The target is an HhH-GPD domain-containing protein from Oomycota.

Target sequence: MATTLWGAADEAAWASAWASYDSVLASVQKSELAELDGWYLASFPPILRAREPEPFVQKQELQRLMEWKLKKGKWRPQLMKFVAGLGESDVEQASRDAFKRLKAGDLRAATEALCTLKGVGPATASAVLAAHDQSAPFMADEALEAIAGVIGPRKYTLPHFLSFAEQLRAKAEWLNEQRAANDDEKAGATEVWTAQRVQLCLYAAAHAGAAAAPVNKKTKAPSPAAKRQREKTTTPPSAKKKEKKVKDENAEEQDRPLRRSQRKRQSPTP

Starting nanobody, numbered sequentially along the chain: QVQLVESGGGLVQAGGSLRLSCAASGSTISRFDNGWYRQAPGKQRELVAAILIDGKIAYADSVKGRFTLSRDNAKNTVYLQMNSLKPEDTAVYYCNVFRGGNYWGQGTQVTVSS

This is the structural model for those sequences.
């Protein structure tokens, strides 16, 4: 269903999936999820973007974001403990750095800046970035599964996130081009489709089943970025056992902190 | 160019009500996120209420149940009905439209006396 939406030939299927998002979320019927999701999607972005002189995240906001993420996905209370133990100034500084690098177009560096926080891996970092800039999508399981045929099986690594974001950004760009060709000659600069909205549509398609719009064309519209990702990160041939043995639920790996204790050295200059 | 004009601020006793208005020109506000923020002296500007392009409305926790945001698309105007006002609500209130960046009005003072 979400893989069907990914291959849809036109914007109408995507617009239908977006229109279904609220009803699909309500159908999940988890206590407090609707309130947390409403805060994350509707309150948190305007809060962040109005901060002067620059955006940043407060510790209690990161805690609420983690609660949202774990309630919407798989509950992992150890991550709540890590976030509860973070210093307020550390959260604010890391998020300032991340948003600055994101504004400069450096998604890798933005994600790394957030991953200096213990308990914050690429998935949680992506949720923070997406709240500020919807061209950086949240790395949600439903969207990862929807494009696994393009970028490989679900992984929670930084390189995989970058491939994921590239695909969703390219899809959003394609959708905006379909809109512009049809009727949007007026509005001036508002882009309706963002990588984050693409992610939310894939969530809706994965959970609704019946909400997926019928895909009627064989013309698969694969993401243009899929052909351009240049990196076939070399699949490590040896220690194959690790990811194979734990591939059923990579819960502890989804938000595992980056190994490079960032306090020591950030730059990998050889 | 987007222009935003706030009105409706003033002095009111605690427990009273005010209604703020923000008339927009140069942009159709229903096509963008918009809302109200406030700033007390020496404090950071904070969200009060926002209405997003998809119609969702967000409120700050401190105002839920007391403030109501609404929008009149025909008048290109956003409103903030403020009931049960408290001295802690004293601030300059700013209308906002987010269209690739923040557009702010000049602000209207709300003063709640005890």
């Amino acid at each position: 269903m979400a893989t069907t939406l990914w291959g849809a030939a036109d914007e109408a299927a995507w617009a239908s999936a977006w229109a279904s998002y609220d009803s699909v979320l309500a159908s999940v019927q988890k206590s407090e999820l609707a309130e947390l999701d409403g805060w994350y999607l509707a309150s948190f972005p305007p809060i962040l973007r109005a901060r002067e002189p620059e955006p940043f995240v407060q510790k209690q906001e990161l805690q609420r974001l983690m609660e949202w993420k774990l309630k919407k996905g798989k509950w992992r209370p150890q991550l709540m403990k890590f976030v509860a133990g973070l210093g307020e100034s550390d959260v604010e500084q890391a998020s300032r750095d991340a948003f600055k690098r994101l504004k400069a177009g450096d998604l890798r560096a933005a994600t790394e800046a957030l991953c200096t926080l213990k308990g914050v891996g690429p998935a949680t970092a992506s949720a923070v970035l997406a709240a500020h800039d919807q061209s950086a999508p949240f790395m949600a399981d439903e969207a990862l599964e929807a494009i696994a045929g393009v970028i490989g099986p679900r992984k929670y690594t930084l390189p995989h996130f970058l491939s994921f974001a590239e695909q969703l950004r390219a899809k959003a760009e394609w959708l905006n081009e379909q809109r512009a060709a049809n009727d949007d000659e007026k509005a001036g600069a508002t882009e309706v489709w963002t990588a984050q909205r693409v992610q939310l549509c894939l969530y809706a398609a994965a959970h609704a089943g019946a909400a997926a719009a019928p895909v009627n064309k064989k013309t698969k519209a694969p993401s243009p970025a899929a052909k351009r990702q240049r990196e076939k990160t070399t699949t490590p041939p040896s220690a194959k056992k690790k990811e194979k043995k734990v591939k059923d639920e990579n819960a502890e790996e989804q938000d595992r902190p980056l190994r490079r204790s960032q306090r020591k050295r950030q730059s990998p200059t050889p | 160019q987007v222009q935003l004009v706030e009105s409706g601020g003033g002095l009111v006793q605690a427990g009273g009500s005010l209604r703020l208005s923000c008339a927009a020109s140069g942009s159709t506000i229903s096509r963008f996120d918009n809302g109200w923020y406030r700033q007390a002296p020496g404090k950071q500007r904070e969200l009060v209420a926002a209405i997003l392009i998809d119609g969702k409305i967000a409120y700050a926790d401190s105002v839920k149940g007391r403030f109501t945001l609404s929008r009149d698309n025909a008048k290109n105007t956003v409103y903030l009905q403020m009931n049960s006002l408290k001295p802690e609500d004293t601030a300059v209130y700013y209308c906002n439209v987010f269209r690739g960046g923040n557009y702010w009005g000049q602000g209207t003072q709300v003063t709640v006396s005890s």

All structures and binding changes here are computed, not measured, and reflect how a structure prediction model scores each variant's interface.

## Design 1

What does Phe32→Met do at a CDR1 position with no steady target contact? It is predicted to improve binding and becomes the baseline, the design on which further edits are made. Methionine makes no steady contact either, so the contacts leave the gain unexplained.

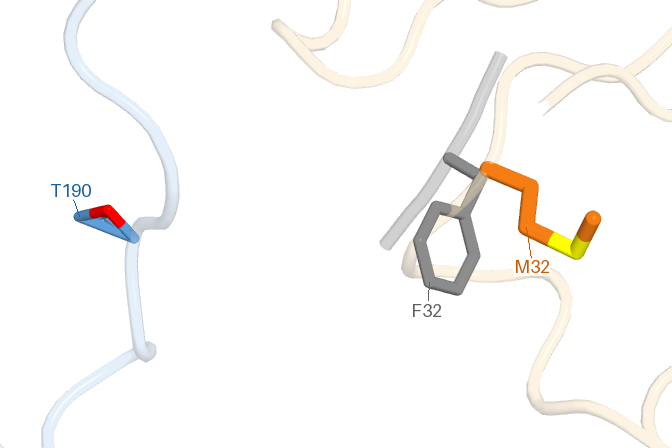
Phe32→Met near Thr190, with the old side chain gray, the new one orange and target residues blue. Each close-up shows one of several predicted models, with close polar atoms joined by dashes; the description keeps to bonds found in a majority of the models.

## Design 2

Asp54 in CDR2 rests against target Trp18. How does Asp54→Thr fare? Predicted binding is essentially unchanged, and the baseline stays. Threonine still touches Trp18 and adds a hydrogen bond to it through its own backbone, so the negative charge seems dispensable.

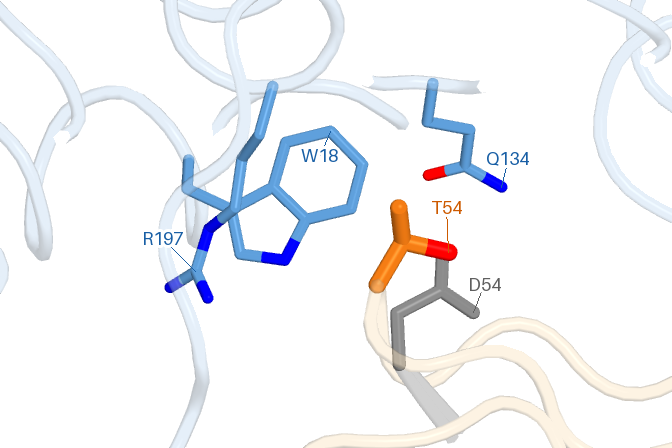
Asp54→Thr with target Trp18, Gln134 and Arg197.

## Design 3

What follows from Leu52→Ile/Asp54→Arg in CDR2, where leucine lies against target Ala42 and Pro46, and aspartate against Trp18? The pair is predicted to impair binding and is dropped. Both positions keep their partners, and arginine adds a salt bridge to target Asp22. However, the nanobody shifts, parting its Lys56 from target Leu41 and its Trp104 from target Ala50. The new charge pair may not repay that lost packing.

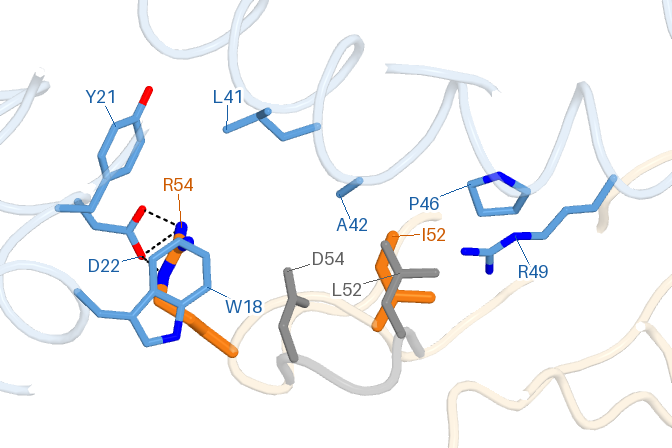
Leu52→Ile/Asp54→Arg with target Trp18, Asp22, Ala42 and Pro46.

## Design 4

Arg31 in CDR1 has no steady partner, Ile53 grazes target Glu191, and Asp54 touches Trp18. What comes of Arg31→Pro/Ile53→Tyr/Asp54→Thr? This design is predicted to bind far more weakly. Proline brushes target Thr190 and Glu191, tyrosine reaches Gln134 and Gln196, and threonine adds Leu41. The pose moves, and framework Tyr37 loses its hydrogen bond to the target's Pro46 backbone. Since Thr54 alone is neutral, the rigid proline or bulky tyrosine is the likelier cause.

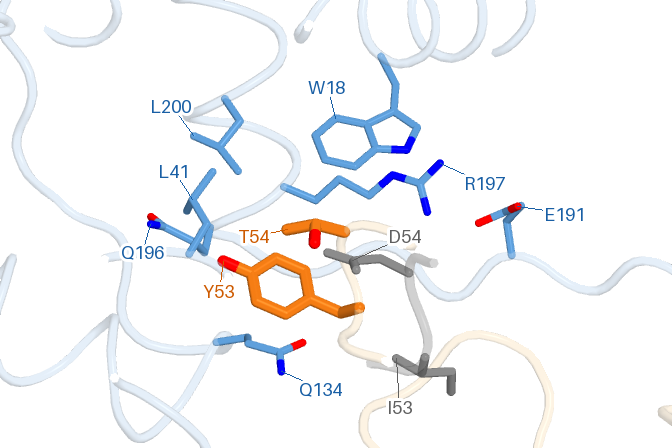
Ile53→Tyr and Asp54→Thr with target Trp18, Leu41, Gln134 and Gln196.

## Design 5

Asp33 in CDR1 forms a salt bridge with target Arg49, Leu52 covers Ala42 and Pro46, and Arg31 has no steady contact. What is the effect of Arg31→Lys/Asp33→Tyr/Leu52→Phe? It is far inferior by the score. The model cannot place this nanobody reliably, so there are no contacts to interpret. Losing the acid and crowding the site with two rings are both plausible causes.

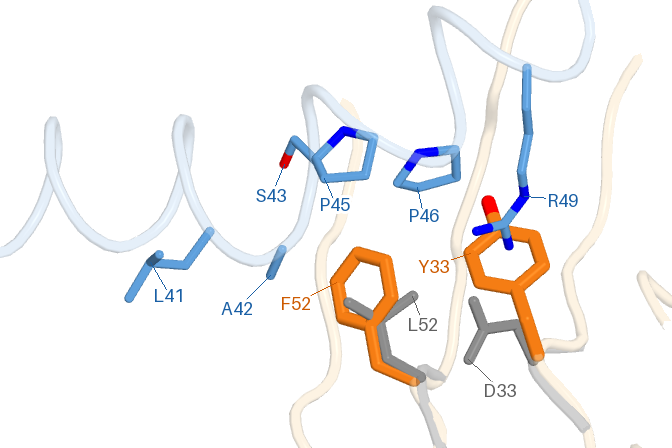
Leu52→Phe and Asp33→Tyr laid onto the baseline pose, with target Ala42, Pro46 and Arg49.

## Design 6

How does Asp54→Thr/Phe98→Tyr compare, given that Asp54 touches target Trp18 and Phe98 in CDR3 lies against Arg49? It is predicted to bind more tightly, and both edits join Met32 in the baseline. Each keeps its partner, while binder Lys56 gains target Tyr21. Threonine alone makes no difference, which points to tyrosine or the combination. A hydroxyl may suit the polar surroundings of an arginine, though no new hydrogen bond appears.

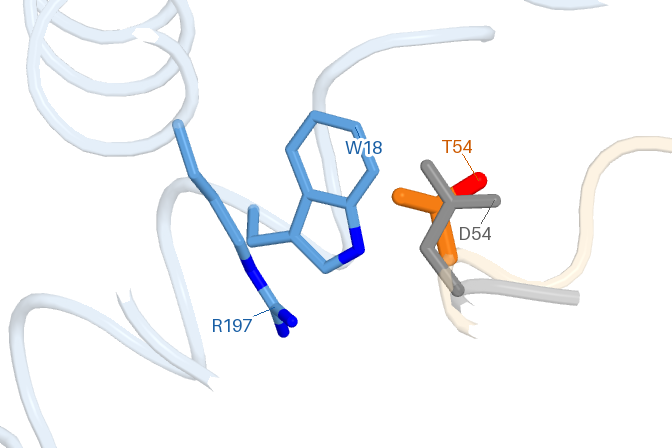
Asp54→Thr with target Trp18 and Arg197.

## Design 7

Ala58 in CDR2 sits against target Ala42 and Ser43, Tyr98 meets Arg49, and neighbouring Arg99 has no steady partner. What does Ala58→Thr/Tyr98→Asn/Arg99→Ser bring? The edits are predicted to impair binding and are set aside. Threonine hydrogen-bonds to target Ser43, asparagine stays on Arg49, and serine skims Glu191 and Val192. The nanobody moves, losing its Asp33 salt bridge and Tyr37 hydrogen bond. A branched side chain at 58 may push it off the helix, though that edit is not isolated.

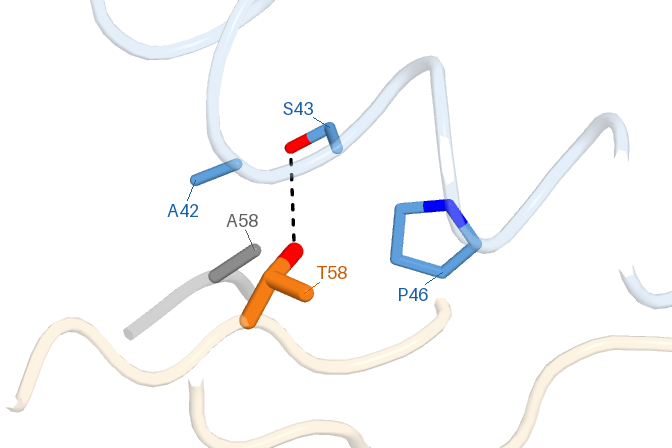
Ala58→Thr with target Ala42, Ser43 and Pro46.

## Design 8

What happens with Asp33→Glu/Leu52→Val/Thr54→Trp, at positions facing target Arg49, the Ala42 and Pro46 patch, and Trp18, respectively? The design is inferior by the score. Glutamate keeps the salt bridge but no longer packs against Arg49, and valine retains both partners. Tryptophan spreads over target Trp18, Leu41, Gln134, Gln196 and Leu200. That broader reach may fail to offset a poorer fit at 33 or 52.

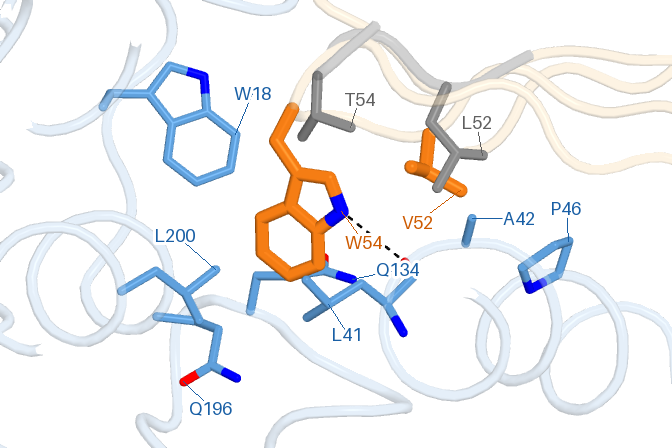
Thr54→Trp and Leu52→Val with target Trp18, Leu41, Ala42, Pro46 and Gln134.

## Design 9

Lys56 in CDR2 lies along target Trp18, Tyr21 and Leu41 and pairs with Asp22, while Asn102 in CDR3 hydrogen-bonds to the Arg49 backbone. How does Lys56→Leu/Asn102→Trp turn out? It is predicted to impair binding severely. Leucine touches only target Leu41 and Ala42, and tryptophan leans on Arg49 without the hydrogen bond. The pose shifts, and binder Trp104 leaves target Ala50. Two polar links disappear together, so this design cannot tell which, if either, matters.

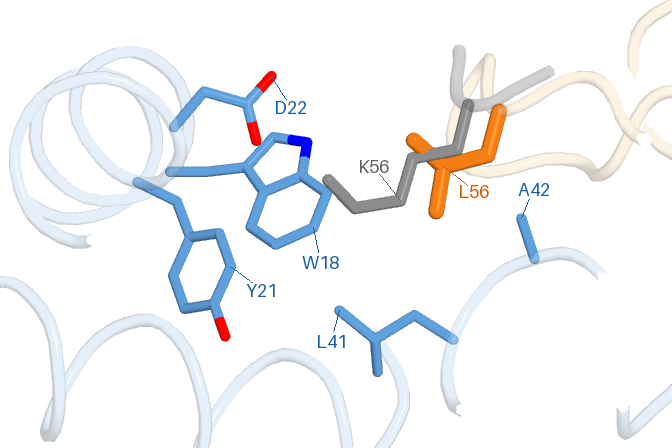
Lys56→Leu with target Trp18, Tyr21, Asp22, Leu41 and Ala42.

## Design 10

What does Asp33→Asn/Arg99→Thr do, where the aspartate pairs with target Arg49 and the arginine has no steady contact? The model predicts much weaker binding. Asparagine offers Arg49 a hydrogen bond in place of the salt bridge, and threonine finds no steady partner. Asparagine is nearly aspartate's shape, so the missing charge is the likely cause, although an indirect effect from 99 remains possible.

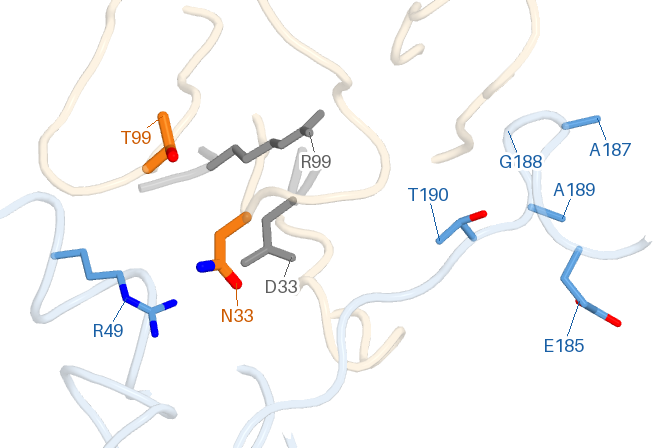
Asp33→Asn/Arg99→Thr with target Arg49 and the loop from Glu185 to Thr190.

## Design 11

Asp33 engages target Arg49, and Leu52 meets Ala42 and Pro46. What results from Asp33→Trp/Leu52→Ser? By the score, it is far inferior to the baseline. Tryptophan touches target Leu41, Arg49 and Gln134 but cannot form a salt bridge. Serine contacts Leu41 and Ala42 and gives up Pro46, as the pose shifts. Added bulk probably cannot replace the charge pair and the nonpolar cover over proline.

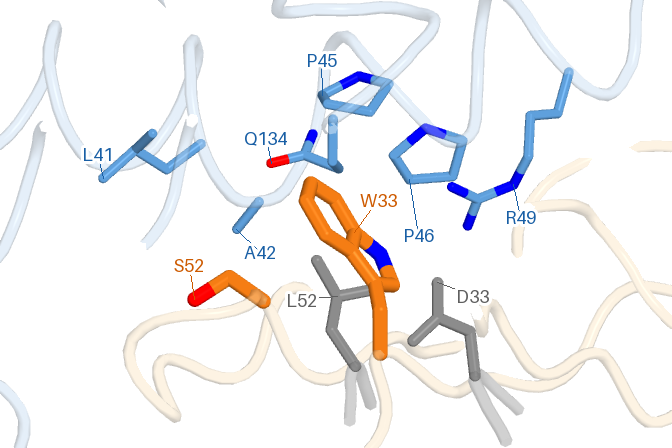
Asp33→Trp/Leu52→Ser with target Leu41, Ala42, Pro46, Arg49 and Gln134.

## Design 12

In the current baseline, Arg31 forms a salt bridge with target Glu185, Thr54 touches Trp18, and Tyr98 rests on Arg49. How does Arg31→Asn/Thr54→Ile/Tyr98→Met perform? It is predicted to bind more weakly. Asparagine moves to target Glu191, isoleucine adds Leu41, and methionine adds His132. Meanwhile, binder Leu47 loses target Ile47, Ala58 loses Ser43, and Asn102 loses its hydrogen bond. Contacts gained at the edges may come at the centre's expense.

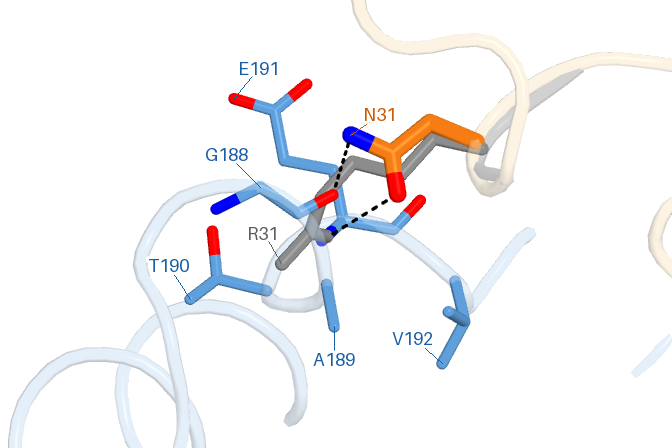
Arg31→Asn, with the previous binder laid onto the new pose, near target Ala189, Thr190 and Glu191.

## Design 13

What does Tyr98→Ser alone do at the position lying against target Arg49? Predicted binding holds about level, and tyrosine stays. Serine touches Arg49 and hydrogen-bonds to it. Binder Tyr37 and Asn102 lose their hydrogen bonds, while framework Arg45 gains others to the backbone of target Ala50 and Glu52. These exchanges may cancel out, and a ring at 98 appears optional.

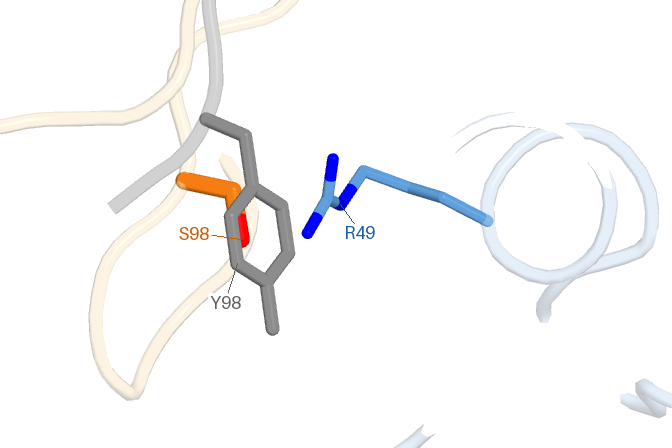
Tyr98→Ser with target Arg49.

## Design 14

Ala58 contacts target Ala42 and Ser43, Tyr98 contacts Arg49, and Arg99 has no steady partner. What is the outcome of Ala58→Val/Tyr98→Asp/Arg99→Glu? The set is predicted to impair binding sharply, and no dependable pose emerges. Valine may crowd the helix, or the two acids may be repelled by nearby target glutamates, but the edits cannot be separated.

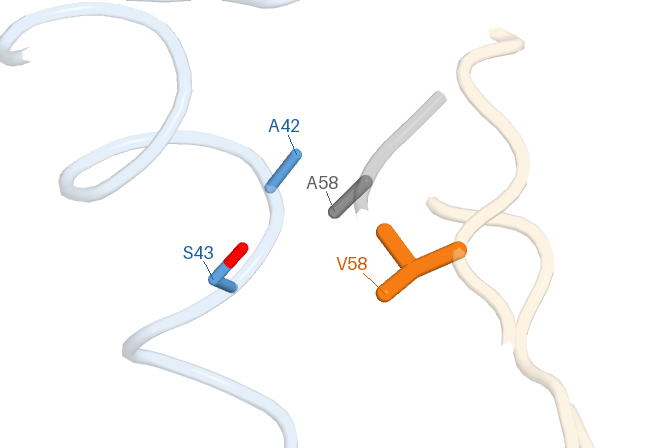
Ala58→Val with target Ala42 and Ser43.

## Design 15

Ile29 in CDR1 has no steady contact, Lys56 meets target Trp18, Tyr21, Asp22 and Leu41, and Ala58 meets Ala42 and Ser43. Where does Ile29→Leu/Lys56→Leu/Ala58→Gly lead? It is superior by the score, and all three edits enter the baseline. Leu29 finds no steady partner, Leu56 covers target Trp18 and Leu41, and glycine only brushes the helix.

The nanobody repositions: its Leu47 and the backbone of its Tyr59 reach target Ser43, and its Asp61 forms a salt bridge with Arg64. Removing the methyl at 58 may allow this approach. Leu56 is evidently tolerated here, which casts suspicion on Trp102 in design 9.

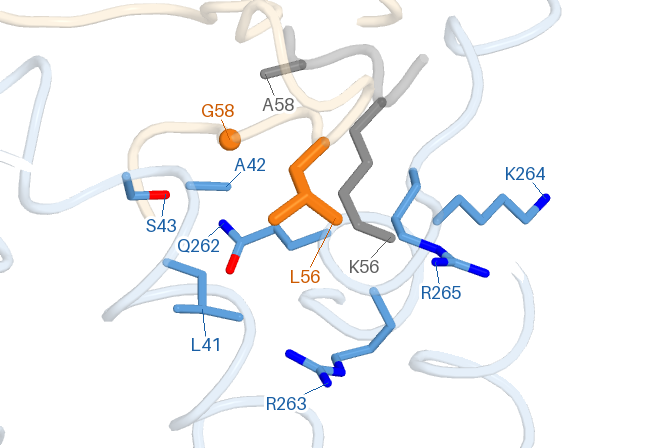
Lys56→Leu and Ala58→Gly with target Leu41, Ala42, Ser43 and residues Gln262 to Arg265.

## Design 16

Leu56 now lies against target Trp18 and Leu41. What does the reversal Leu56→Lys do? The score hardly moves, and leucine is kept. With a shift in pose, lysine holds both contacts and regains target Tyr21 and the Asp22 salt bridge. The hydrocarbon portion common to both side chains may be what counts, and the previous gain probably comes from Gly58, Leu29 or both.

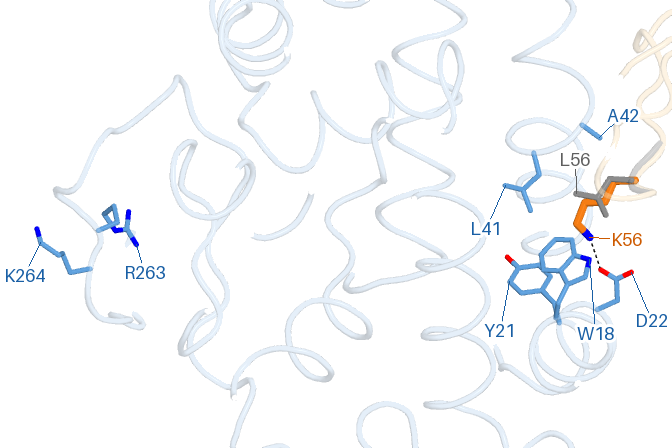
Leu56→Lys with target Trp18, Tyr21, Asp22 and Leu41.

## Design 17

Arg31 now grazes target Ala189 and Thr190, and Gly58 skims Ala42 and Ser43. How does Arg31→Tyr/Gly58→Asn fare? It is predicted to bind far more weakly, and the model settles on no reliable arrangement. Asparagine may not fit so near the helix, consistent with the designs carrying threonine or valine there, but the tyrosine could also be responsible.

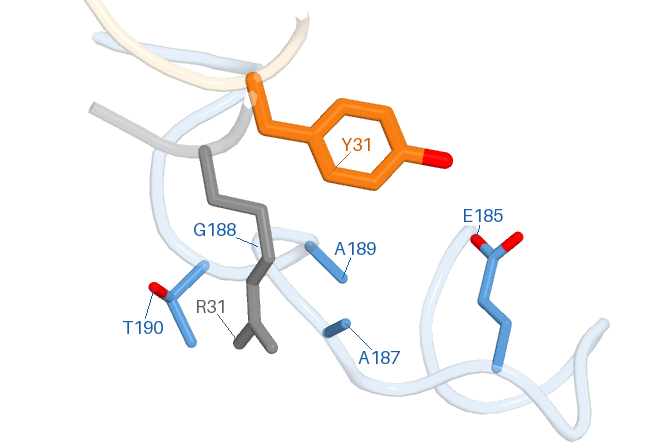
Arg31→Tyr with target Glu185, Ala189 and Thr190.

## The overall design

Design 15 is the best overall, carrying Ile29→Leu/Phe32→Met/Asp54→Thr/Lys56→Leu/Ala58→Gly/Phe98→Tyr. It is far superior to the starting nanobody by the score, and its interface is modelled with confidence.

Final sequence: QVQLVESGGGLVQAGGSLRLSCAASGSTLSRMDNGWYRQAPGKQRELVAAILITGLIGYADSVKGRFTLSRDNAKNTVYLQMNSLKPEDTAVYYCNVYRGGNYWGQGTQVTVSS

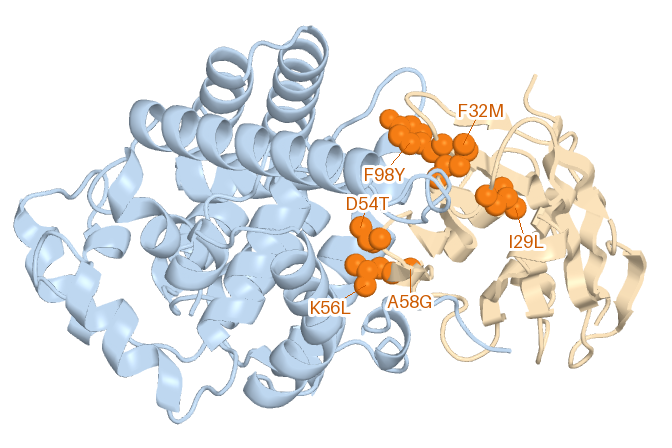
The final complex, with the target pale blue, the binder pale orange and side chains that differ from the start as orange spheres.

## What this target wants

The predictions favor a binder centred on the target helix from Leu41 to Ala50. Target Arg49 is best met by aspartate at binder position 33, tyrosine or serine at 98, and Asn102 bonding to its backbone. Nonpolar binder residues Leu47, Ala50 and Leu52 cover target Pro46, while Tyr37 bonds to its backbone and Trp104 rests on target Ala50.

Near target Ala42 and Ser43, the predictions favor glycine or alanine at binder position 58. In the glycine design, binder Tyr59 reaches Ser43 and Asp61 reaches Arg64. Target Trp18 accepts a small residue such as threonine at 54, with leucine or lysine at 56. Met32 is favored for reasons the contacts do not reveal.

The predictions argue against replacing Asp33 or Leu52, enlarging position 58, or placing bulky rings at 53, 54 or 102, although all those edits come in combinations. Extra contacts are not expected to help when they cost the fit on the central helix.